Minibinder design against a Chitinophagaceae YdhG-like domain-containing protein

Target sequence: MENKTKFTTTDEYMATLPIESVLRAREMREIIRKAVPAATEVISYNMPAFKLDKVLVWFAGYKAHVGFYPGGTAIAVFQDDLTAYKTSKGAIQFPLDKPLPVSLINKIVKYRIKEMATPSAVKKVKSQK

Starting binder sequence: SKEEIMRKIFSGMTIAELAELLNLARQFLYEYADENPELGEILGAIIDEIMSVLMEKEEEENQ

Predicted starting complex, target first:
Amino acid sequence: MENKTKFTTTDEYMATLPIESVLRAREMREIIRKAVPAATEVISYNMPAFKLDKVLVWFAGYKAHVGFYPGGTAIAVFQDDLTAYKTSKGAIQFPLDKPLPVSLINKIVKYRIKEMATPSAVKKVKSQK
Amino acid sequence: SKEEIMRKIFSGMTIAELAELLNLARQFLYEYADENPELGEILGAIIDEIMSVLMEKEEEENQ
Repeated sequence: MENKTKFTTTDEYMATLPIESVLRAREMREIIRKAVPAATEVISYNMPAFKLDKVLVWFAGYKAHVGFYPGGTAIAVFQDDLTAYKTSKGAIQFPLDKPLPVSLINKIVKYRIKEMATPSAVKKVKSQK
Repeated sequence: SKEEIMRKIFSGMTIAELAELLNLARQFLYEYADENPELGEILGAIIDEIMSVLMEKEEEENQ
């Protein structure tokens, strides 16, 4: 990692992942790719992302979890479904000792697509809760 | 709380500074997560908070 601190492609990033998480990160990549086939895979903030007009989501593989970054509004909307996971305002940690929740990830990604299409109405509902 | 302190600090930083800090935190997480789980947890929280602030700053630039 020392000599490769900047990535230009998602494949380049994936090649550097710890053996512990590489399969799970690959699964995450495929889940998102199938959920939004029109999105482009890019590197943003030196991390893999899926982009339409703007970045929808980032993800990353770590030694103990896969990080998923769908934005704070999505996390708030799905909070009842996320109680088993460690979350922050903009991040979800998927531990490696459990399979990825494919259906939930798909729902979150699709929510992000709709949010990008109708941003003010969706955000207003979240902030009133 | 630690999250409130981190957000205050990171919100005052530029996107370029946050991107550099993010890379450093990720490098340390890759190097030390096996040997020190508590440090791994702290670095994960730092990474996640940096990402949250970066996403917020990008939304502000959406204008």

All structures and changes in binding described here are computed, not measured.

1. The variant carries R7E in binder helix 1, where the arginine sits near the like charge of target K89. Predicted binding is enhanced over the starting design, and this becomes the current lead. E7 packs against K89 and forms a salt bridge with it, while binder S52 and M55 pick up contacts with target G90. Turning a repulsion into an attraction is the likely reason for the gain.

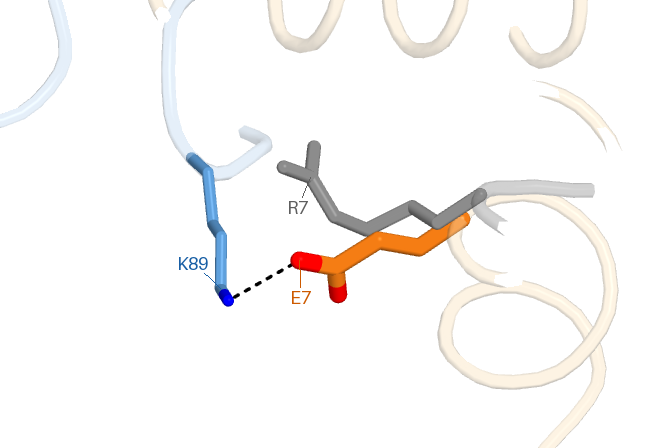
R7E beside target K89, with the old side chain in gray, the new one in orange and target residues in blue. These views use one predicted model apiece and draw its polar contacts as dashes; the text follows the consensus of the predictions, so the two can differ.

2. R26Q, Q27D and A33K all lie in helix 2. R26 hydrogen-bonds to the backbone of target N46 and packs on M47, Q27 rests on target N3, and A33 has no stable contact. With these mutations, binding is expected to improve, and all three enter the current lead. The binder shifts on the target: Q26 bonds to the backbone of target Y45, D27 stays on N3, and K33 bonds to the backbone of target T16. Binder N23 loses its hold on target N46. The new backbone bonds may help, but no single mutation can be credited.

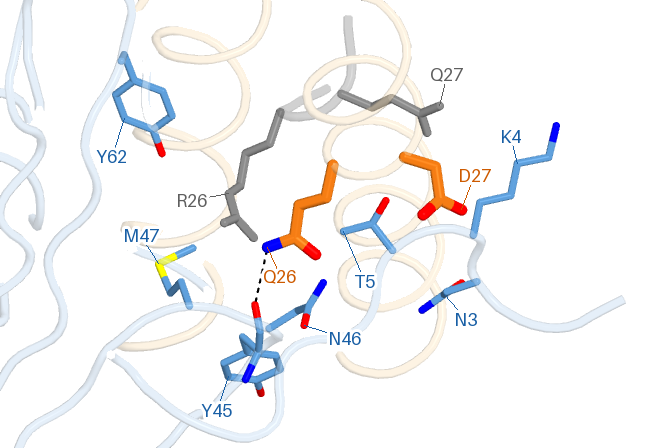
R26Q and Q27D near target N3, K4, T5, Y45, N46 and M47.

3. L29Y and Y30R in helix 2 are combined with S52Y in helix 3. L29 packs on target Y62, Y30 lies against target T5 and F7 and bonds to the N46 backbone, and S52 packs and bonds at target G90. The result is a predicted improvement, and all three are kept. The binder moves again. Y29 holds Y62 and adds a hydrogen bond to the backbone of target K63, R30 keeps only F7, and Y52 spreads over target G72, K89 and G90. Glycines leave backbone exposed for a flat ring to cover, which may contribute to the joint gain.

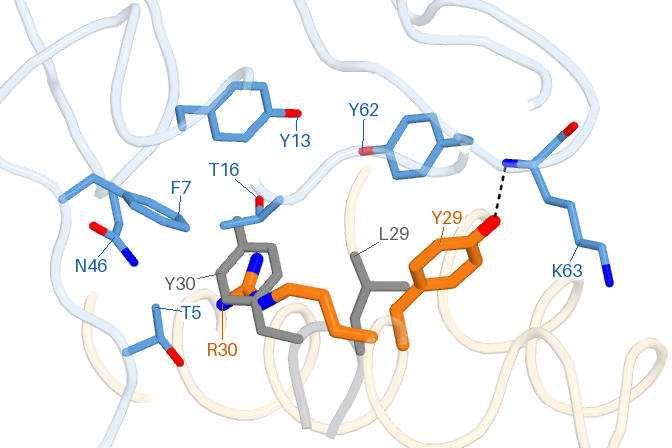
Y30R and L29Y near target T5, F7, N46, Y62 and K63.

4. The next mutations are K33A in helix 2 and Y52F and L54P in helix 3. K33 now rests on target P18, Y52 covers target G72, K89 and G90, and L54 packs on target Y45. According to the prediction, the variant is far worse at holding the target, and it is dropped. A33 makes no lasting contact, F52 loses G72, and P54 still meets Y45. Binder D48 and M55 stop packing on target Y69, and E58 on Y45. Proline breaks a helix's backbone hydrogen bonding, so distortion of helix 3 is a plausible cause.

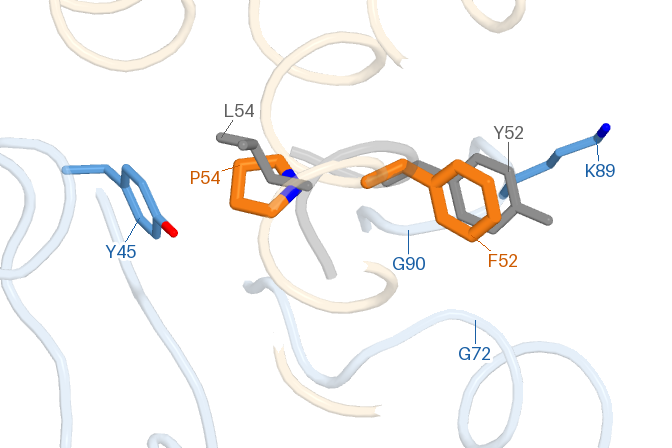
Y52F and L54P near target Y45, G72, K89 and G90.

5. Q26M in helix 2 comes with I47L and E58D in helix 3. Q26 packs on target M47, I47 grazes target Y62 and Y69, and E58 both packs on and hydrogen-bonds to target Y45. Binding is likely much weaker than for the current lead, which stands. M26 only brushes target Y45, N46 and M47, L47 packs on Y62, and the shorter D58 keeps the bond to Y45 without the packing. Looser contact around the Y45 loop may matter, though these small changes hardly explain so large a loss.

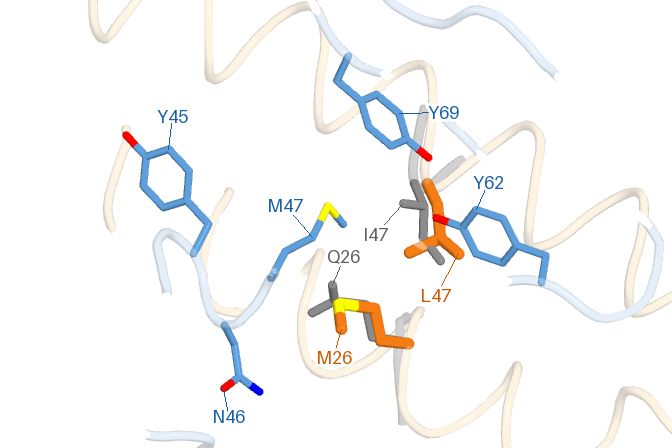
Q26M and I47L near target Y45, N46, M47, Y62 and Y69.

6. L22F, N23L and D34Q are all in helix 2. L22 packs on target Y45, N23 lightly touches target K4, Y45 and N46, and D34 forms a salt bridge with target K63. This binder is predicted to bind far more weakly than the current lead and is set aside. F22 reaches target Y45 and M47, L23 packs on K6 and N46, and Q34 touches K63 without the charge pairing. Binder Q26 loses target M47, and Y29 its bond to the K63 backbone. The bulkier side chains may nudge helix 2 out of place.

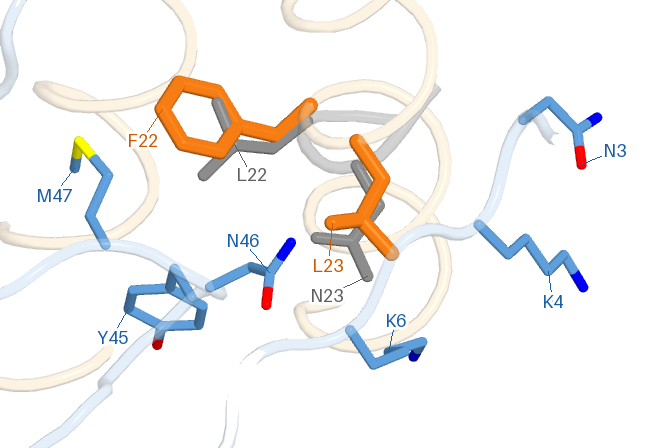
N23L and L22F near target K4, K6, Y45, N46 and M47.

7. Y52F is tested alone, at the helix 3 tyrosine that covers target G72, K89 and G90. Predicted binding is preserved, and the current lead keeps its tyrosine. F52 packs on the same three residues, so the ring appears to do the work with little help from the hydroxyl. This also suggests that the loss in variant 4 owes more to its other mutations.

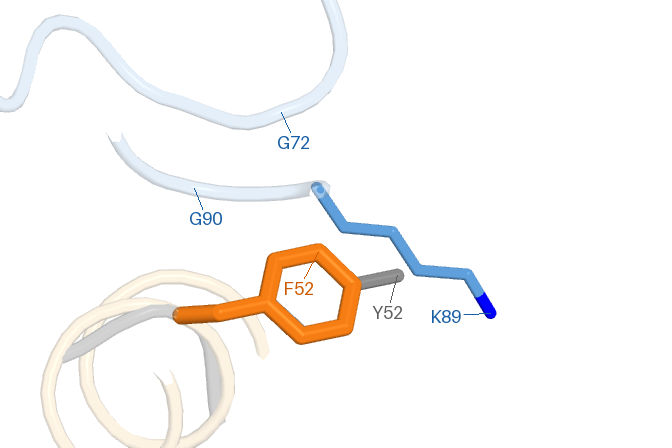
Y52F against target G72, K89 and G90.

8. D27Y in helix 2 joins E59Y and N62Y near the end of helix 3. D27 packs on target K4, E59 forms a salt bridge with target R112, and N62 grazes target K54. If these are introduced, binding is expected to weaken sharply, so none is kept. Y27 only skims target T5, Y59 packs on target K123, and the binder's new Y62 packs on K54. Binder Y29, K33 and D48 each lose a contact. Removing two acids from a surface rich in basic residues probably costs more than the rings return.

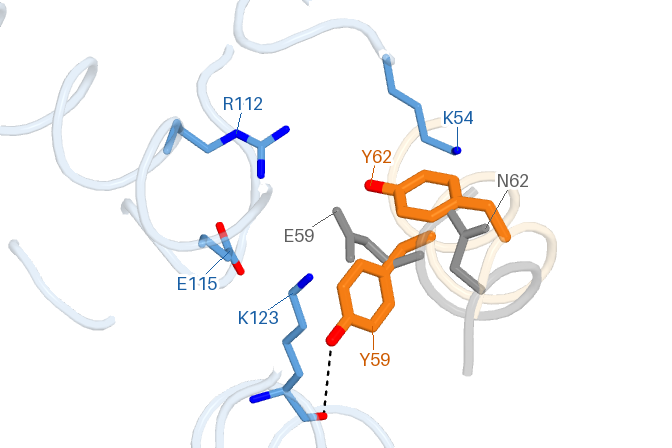
E59Y and N62Y near target K54, R112, E115 and K123.

9. D34K reverses the charge of the helix 2 residue that pairs with target K63. It brings a predicted decline in binding and is not adopted. K34 finds no stable partner, binder Y29 loses its bond to the K63 backbone, and K33 leaves target P18, although binder Y32 now contacts K63. Repulsion between the new lysine and K63 is the likely cause.

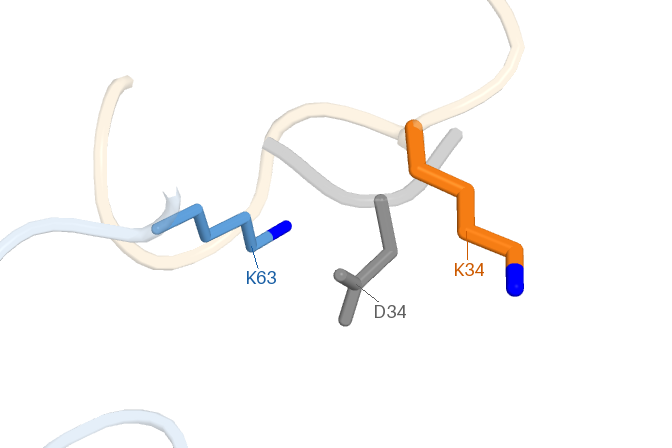
D34K beside target K63.

10. Q26K, Y29N and E31K are made in helix 2. Q26 packs on target M47, Y29 holds target Y62 and the K63 backbone, and E31 has no regular contact. The prediction makes the variant worse at holding the target, and the current lead stays. K26 keeps M47 and bonds to the backbone of target Y45 and N46, but N29 scarcely reaches Y62 and K31 remains free. Binder L22, D27 and R30 also lose packing. The missing ring at 29 and the added positive charge are both plausible causes.

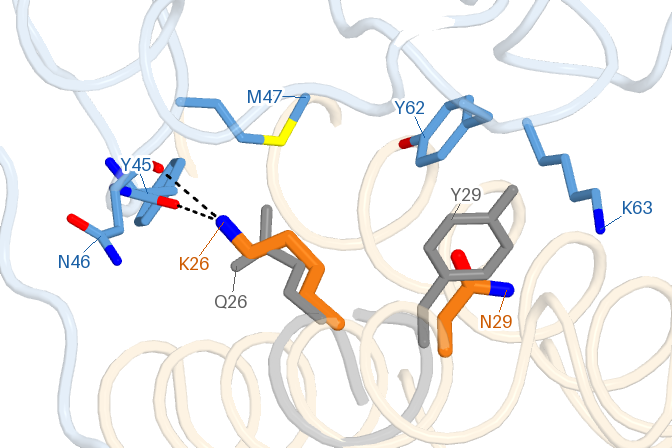
Q26K and Y29N near target Y45, N46, M47, Y62 and K63.

11. N23V in helix 2 is combined with G44V and L54A in helix 3. N23 only brushes target K4, Y45 and N46, G44 has no steady partner, and L54 packs on target Y45. Binding is likely better than for the current lead, and this variant takes its place. V23 packs on target K4, K6 and N46, V44 reaches target Y62 and H65, and A54 still touches Y45. Binder Q26 trades its packing on target M47 for hydrogen bonds to N46 and the Y45 backbone, and binder E20 pairs with K6. The valines probably fill gaps without crowding, though the three mutations are not separated.

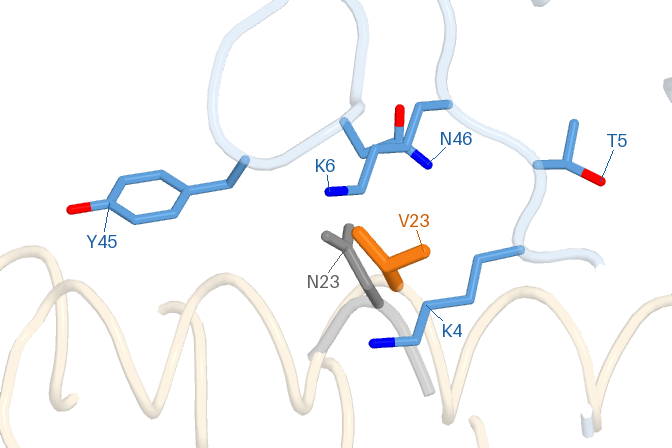
N23V near target K4, T5, K6, Y45 and N46.

12. D34N removes the charge from the helix 2 aspartate, which pairs with target K63 but also sits near the like charge of target E20. This binder is predicted to bind about as strongly as the current lead, which is retained. N34 hydrogen-bonds to K63. Relief from E20 may offset the lost salt bridge, so a neutral residue seems acceptable where the lysine of variant 9 is not.

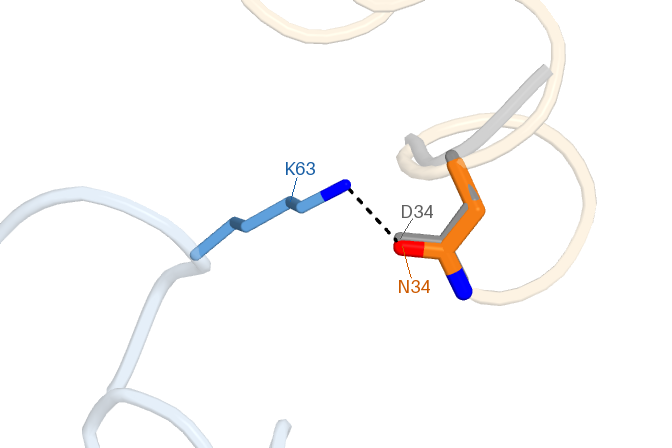
D34N beside target K63.

13. D34N returns with E41D and E60A in helix 3. D34 bridges to target K63, while neither glutamate has a lasting target contact. Predicted binding is preserved, and the current lead is unchanged. N34 again bonds to K63, and D41 and A60 stay clear of the target, which probably explains why they add nothing to variant 12.

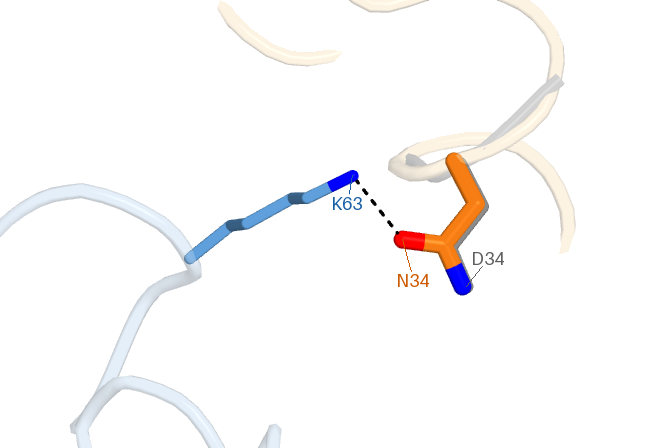
D34N, as modelled in this variant, next to target K63.

14. L22A and D34E in helix 2 accompany E58D in helix 3. L22 and E58 pack on target Y45, E58 also bonds to it, and D34 pairs with target K63. With these mutations, binding is expected to stay about the same, and they are not carried forward. A22 still meets Y45, and binder L18 joins it there as I15 leaves. E34 keeps the salt bridge and remains near target E20, while D58 bonds instead to the backbone of target V55. Contacts seem to be exchanged evenly, which makes E58D an unlikely sole cause of the loss in variant 5.

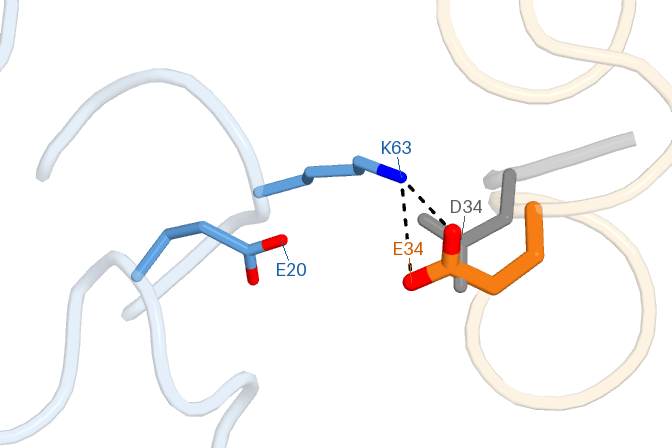
D34E near target E20 and K63.

15. A19S in helix 2 is tested with V44W and I47M in helix 3. A19 packs on target Y45, V44 sits on target Y62 and H65, and I47 grazes target M47, Y62 and Y69. The outcome is a steep predicted decline, and the variant is discarded. S19 keeps Y45, W44 extends to target Q93, and the new methionine only skims Y62. Binder D48 loses its hydrogen bond to Q93, Y52 leaves target G90, and V23 leaves target K4. The tryptophan may be too large for its site, displacing its neighbors.

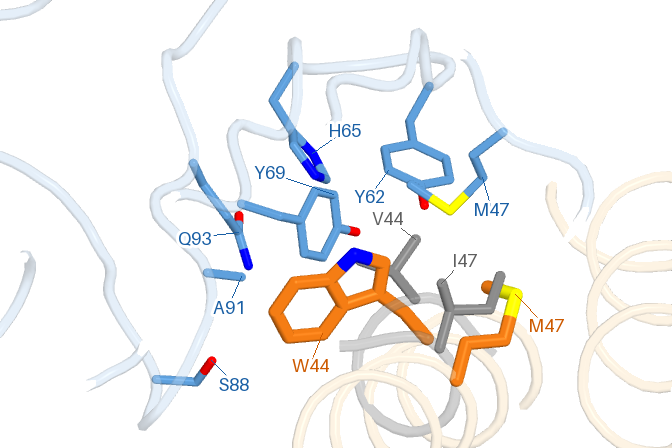
V44W and I47M near target M47, Y62, H65, Y69 and Q93.

16. Q26Y in helix 2 comes with D48W and M51V in helix 3. Q26 bonds to target N46 and the Y45 backbone, D48 bonds to target Y69 and Q93 and packs on Y69 and A91, and M51 packs on target Y45, M47, W58 and Y69. According to the prediction, the variant is far worse at holding the target, so the current lead stands. Y26 turns toward target F7, Y13, T16 and Y62. W48 packs broadly but gives up both hydrogen bonds, V51 loses Y45 and W58, and binder D27 detaches from target K4 and T5. Extra bulk apparently cannot replace the original hydrogen bonds and the methionine's reach.

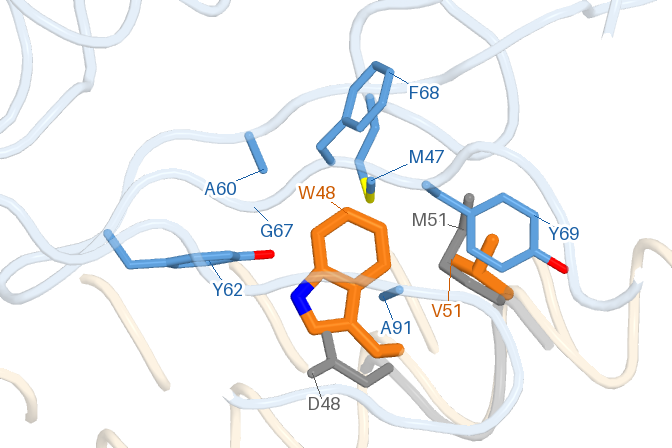
D48W and M51V near target M47, A60, Y62, G67, Y69 and A91.

17. D27N changes the helix 2 residue that packs on target K4 and hydrogen-bonds to the side chain and backbone of target T5. Binding is likely about equal to that of the current lead, which keeps D27. N27 simply packs on T5. The lost bonds seem to be worth little, perhaps because the target's N-terminal loop is flexible and exposed to water.

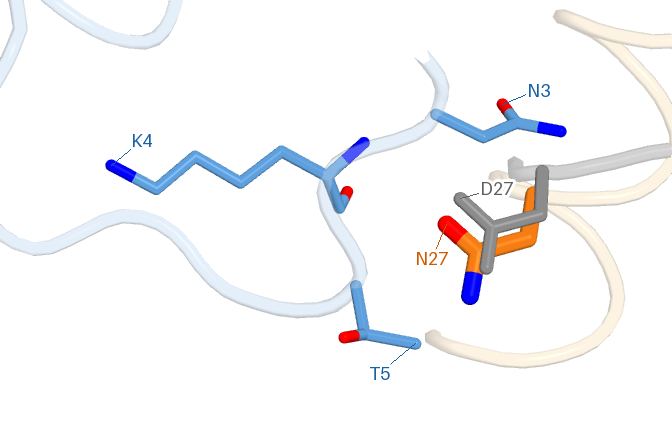
D27N near target N3, K4 and T5.

18. E20S and E31Q in helix 2 and E58Q in helix 3 remove three acids. Binder E20 forms salt bridges with target K4 and K6, E31 has no stable contact, and E58 packs on and bonds to target Y45. The binder is predicted to bind about as strongly as the current lead, and the mutations are not kept. S20 and Q31 have no steady partners, and Q58 only brushes Y45. The lost interactions probably contribute little, as is common for exposed polar contacts.

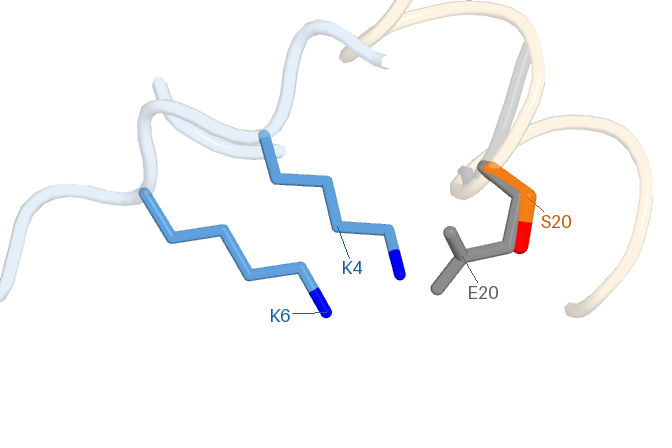
E20S near target K4 and K6.

19. I47E places an acid in helix 3, where the isoleucine lightly touches target M47, Y62 and Y69. Predicted binding is preserved, and the current lead keeps I47. E47 packs on Y62 and hydrogen-bonds to it. The new bond may just repay the cost of bringing a charge into the interface.

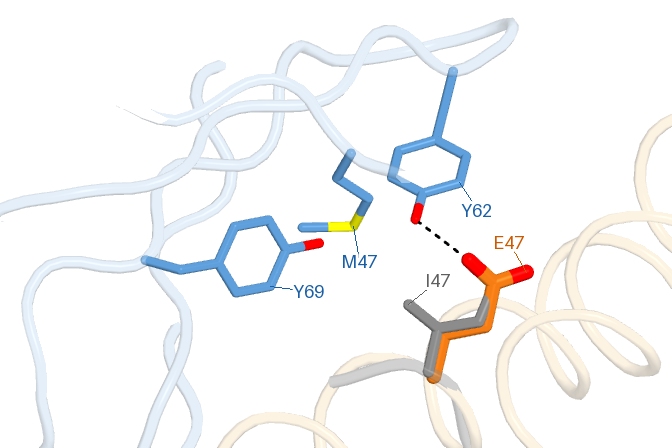
I47E near target M47, Y62 and Y69.

The best design overall is variant 11, which carries R7E, N23V, R26Q, Q27D, L29Y, Y30R, A33K, G44V, S52Y and L54A. It is predicted to bind far better than the starting design, with a confidently modelled interface.

Final binder sequence: SKEEIMEKIFSGMTIAELAELLVLAQDFYREYKDENPELGEILVAIIDEIMYVAMEKEEEENQ

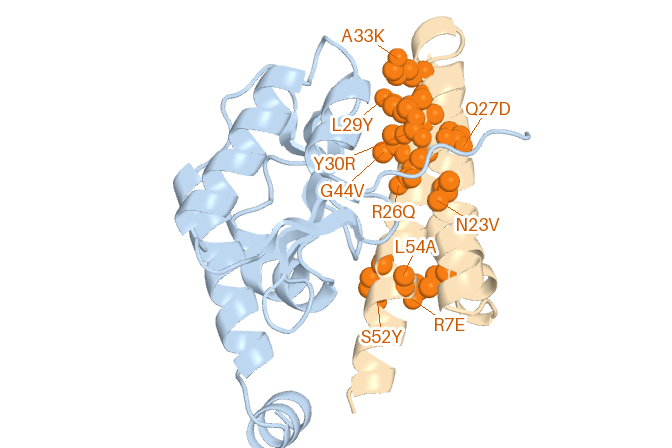
The whole final complex, with the target in pale blue, the binder in pale orange and side chains that differ from the start as orange spheres.

The predictions favor a binder whose helix 3 lies across target Y45, M47, W58 and Y69. Here a long hydrophobic residue, binder M51, reaches all four, while binder D48 hydrogen-bonds to target Y69 and Q93. They also favor an aromatic ring at binder 52 over target G72, K89 and G90, a tyrosine at 29 against target Y62 and the K63 backbone, and glutamine at 26 bonding to the target's Y45–N46 loop. Compact hydrophobic residues suit binder 23 and 44, and alanine is enough at 54. Most of these preferences come from combined mutations, so their individual weights are uncertain.

The clearest single-mutation lessons concern charge: the predictions favor an acid at binder 7, facing target K89, and an acid or asparagine at 34, facing target K63. Positive charge at either position is best avoided. Proline within helix 3, bulky replacements at binder 22, 23, 26, 44 and 48, and a shortened side chain at 29 or 51 all appear in variants with weaker predicted binding. Modest polar changes at binder 20, 27, 31, 41 and 58 can leave predicted binding intact, as can alanine at 60 or glutamate at 47.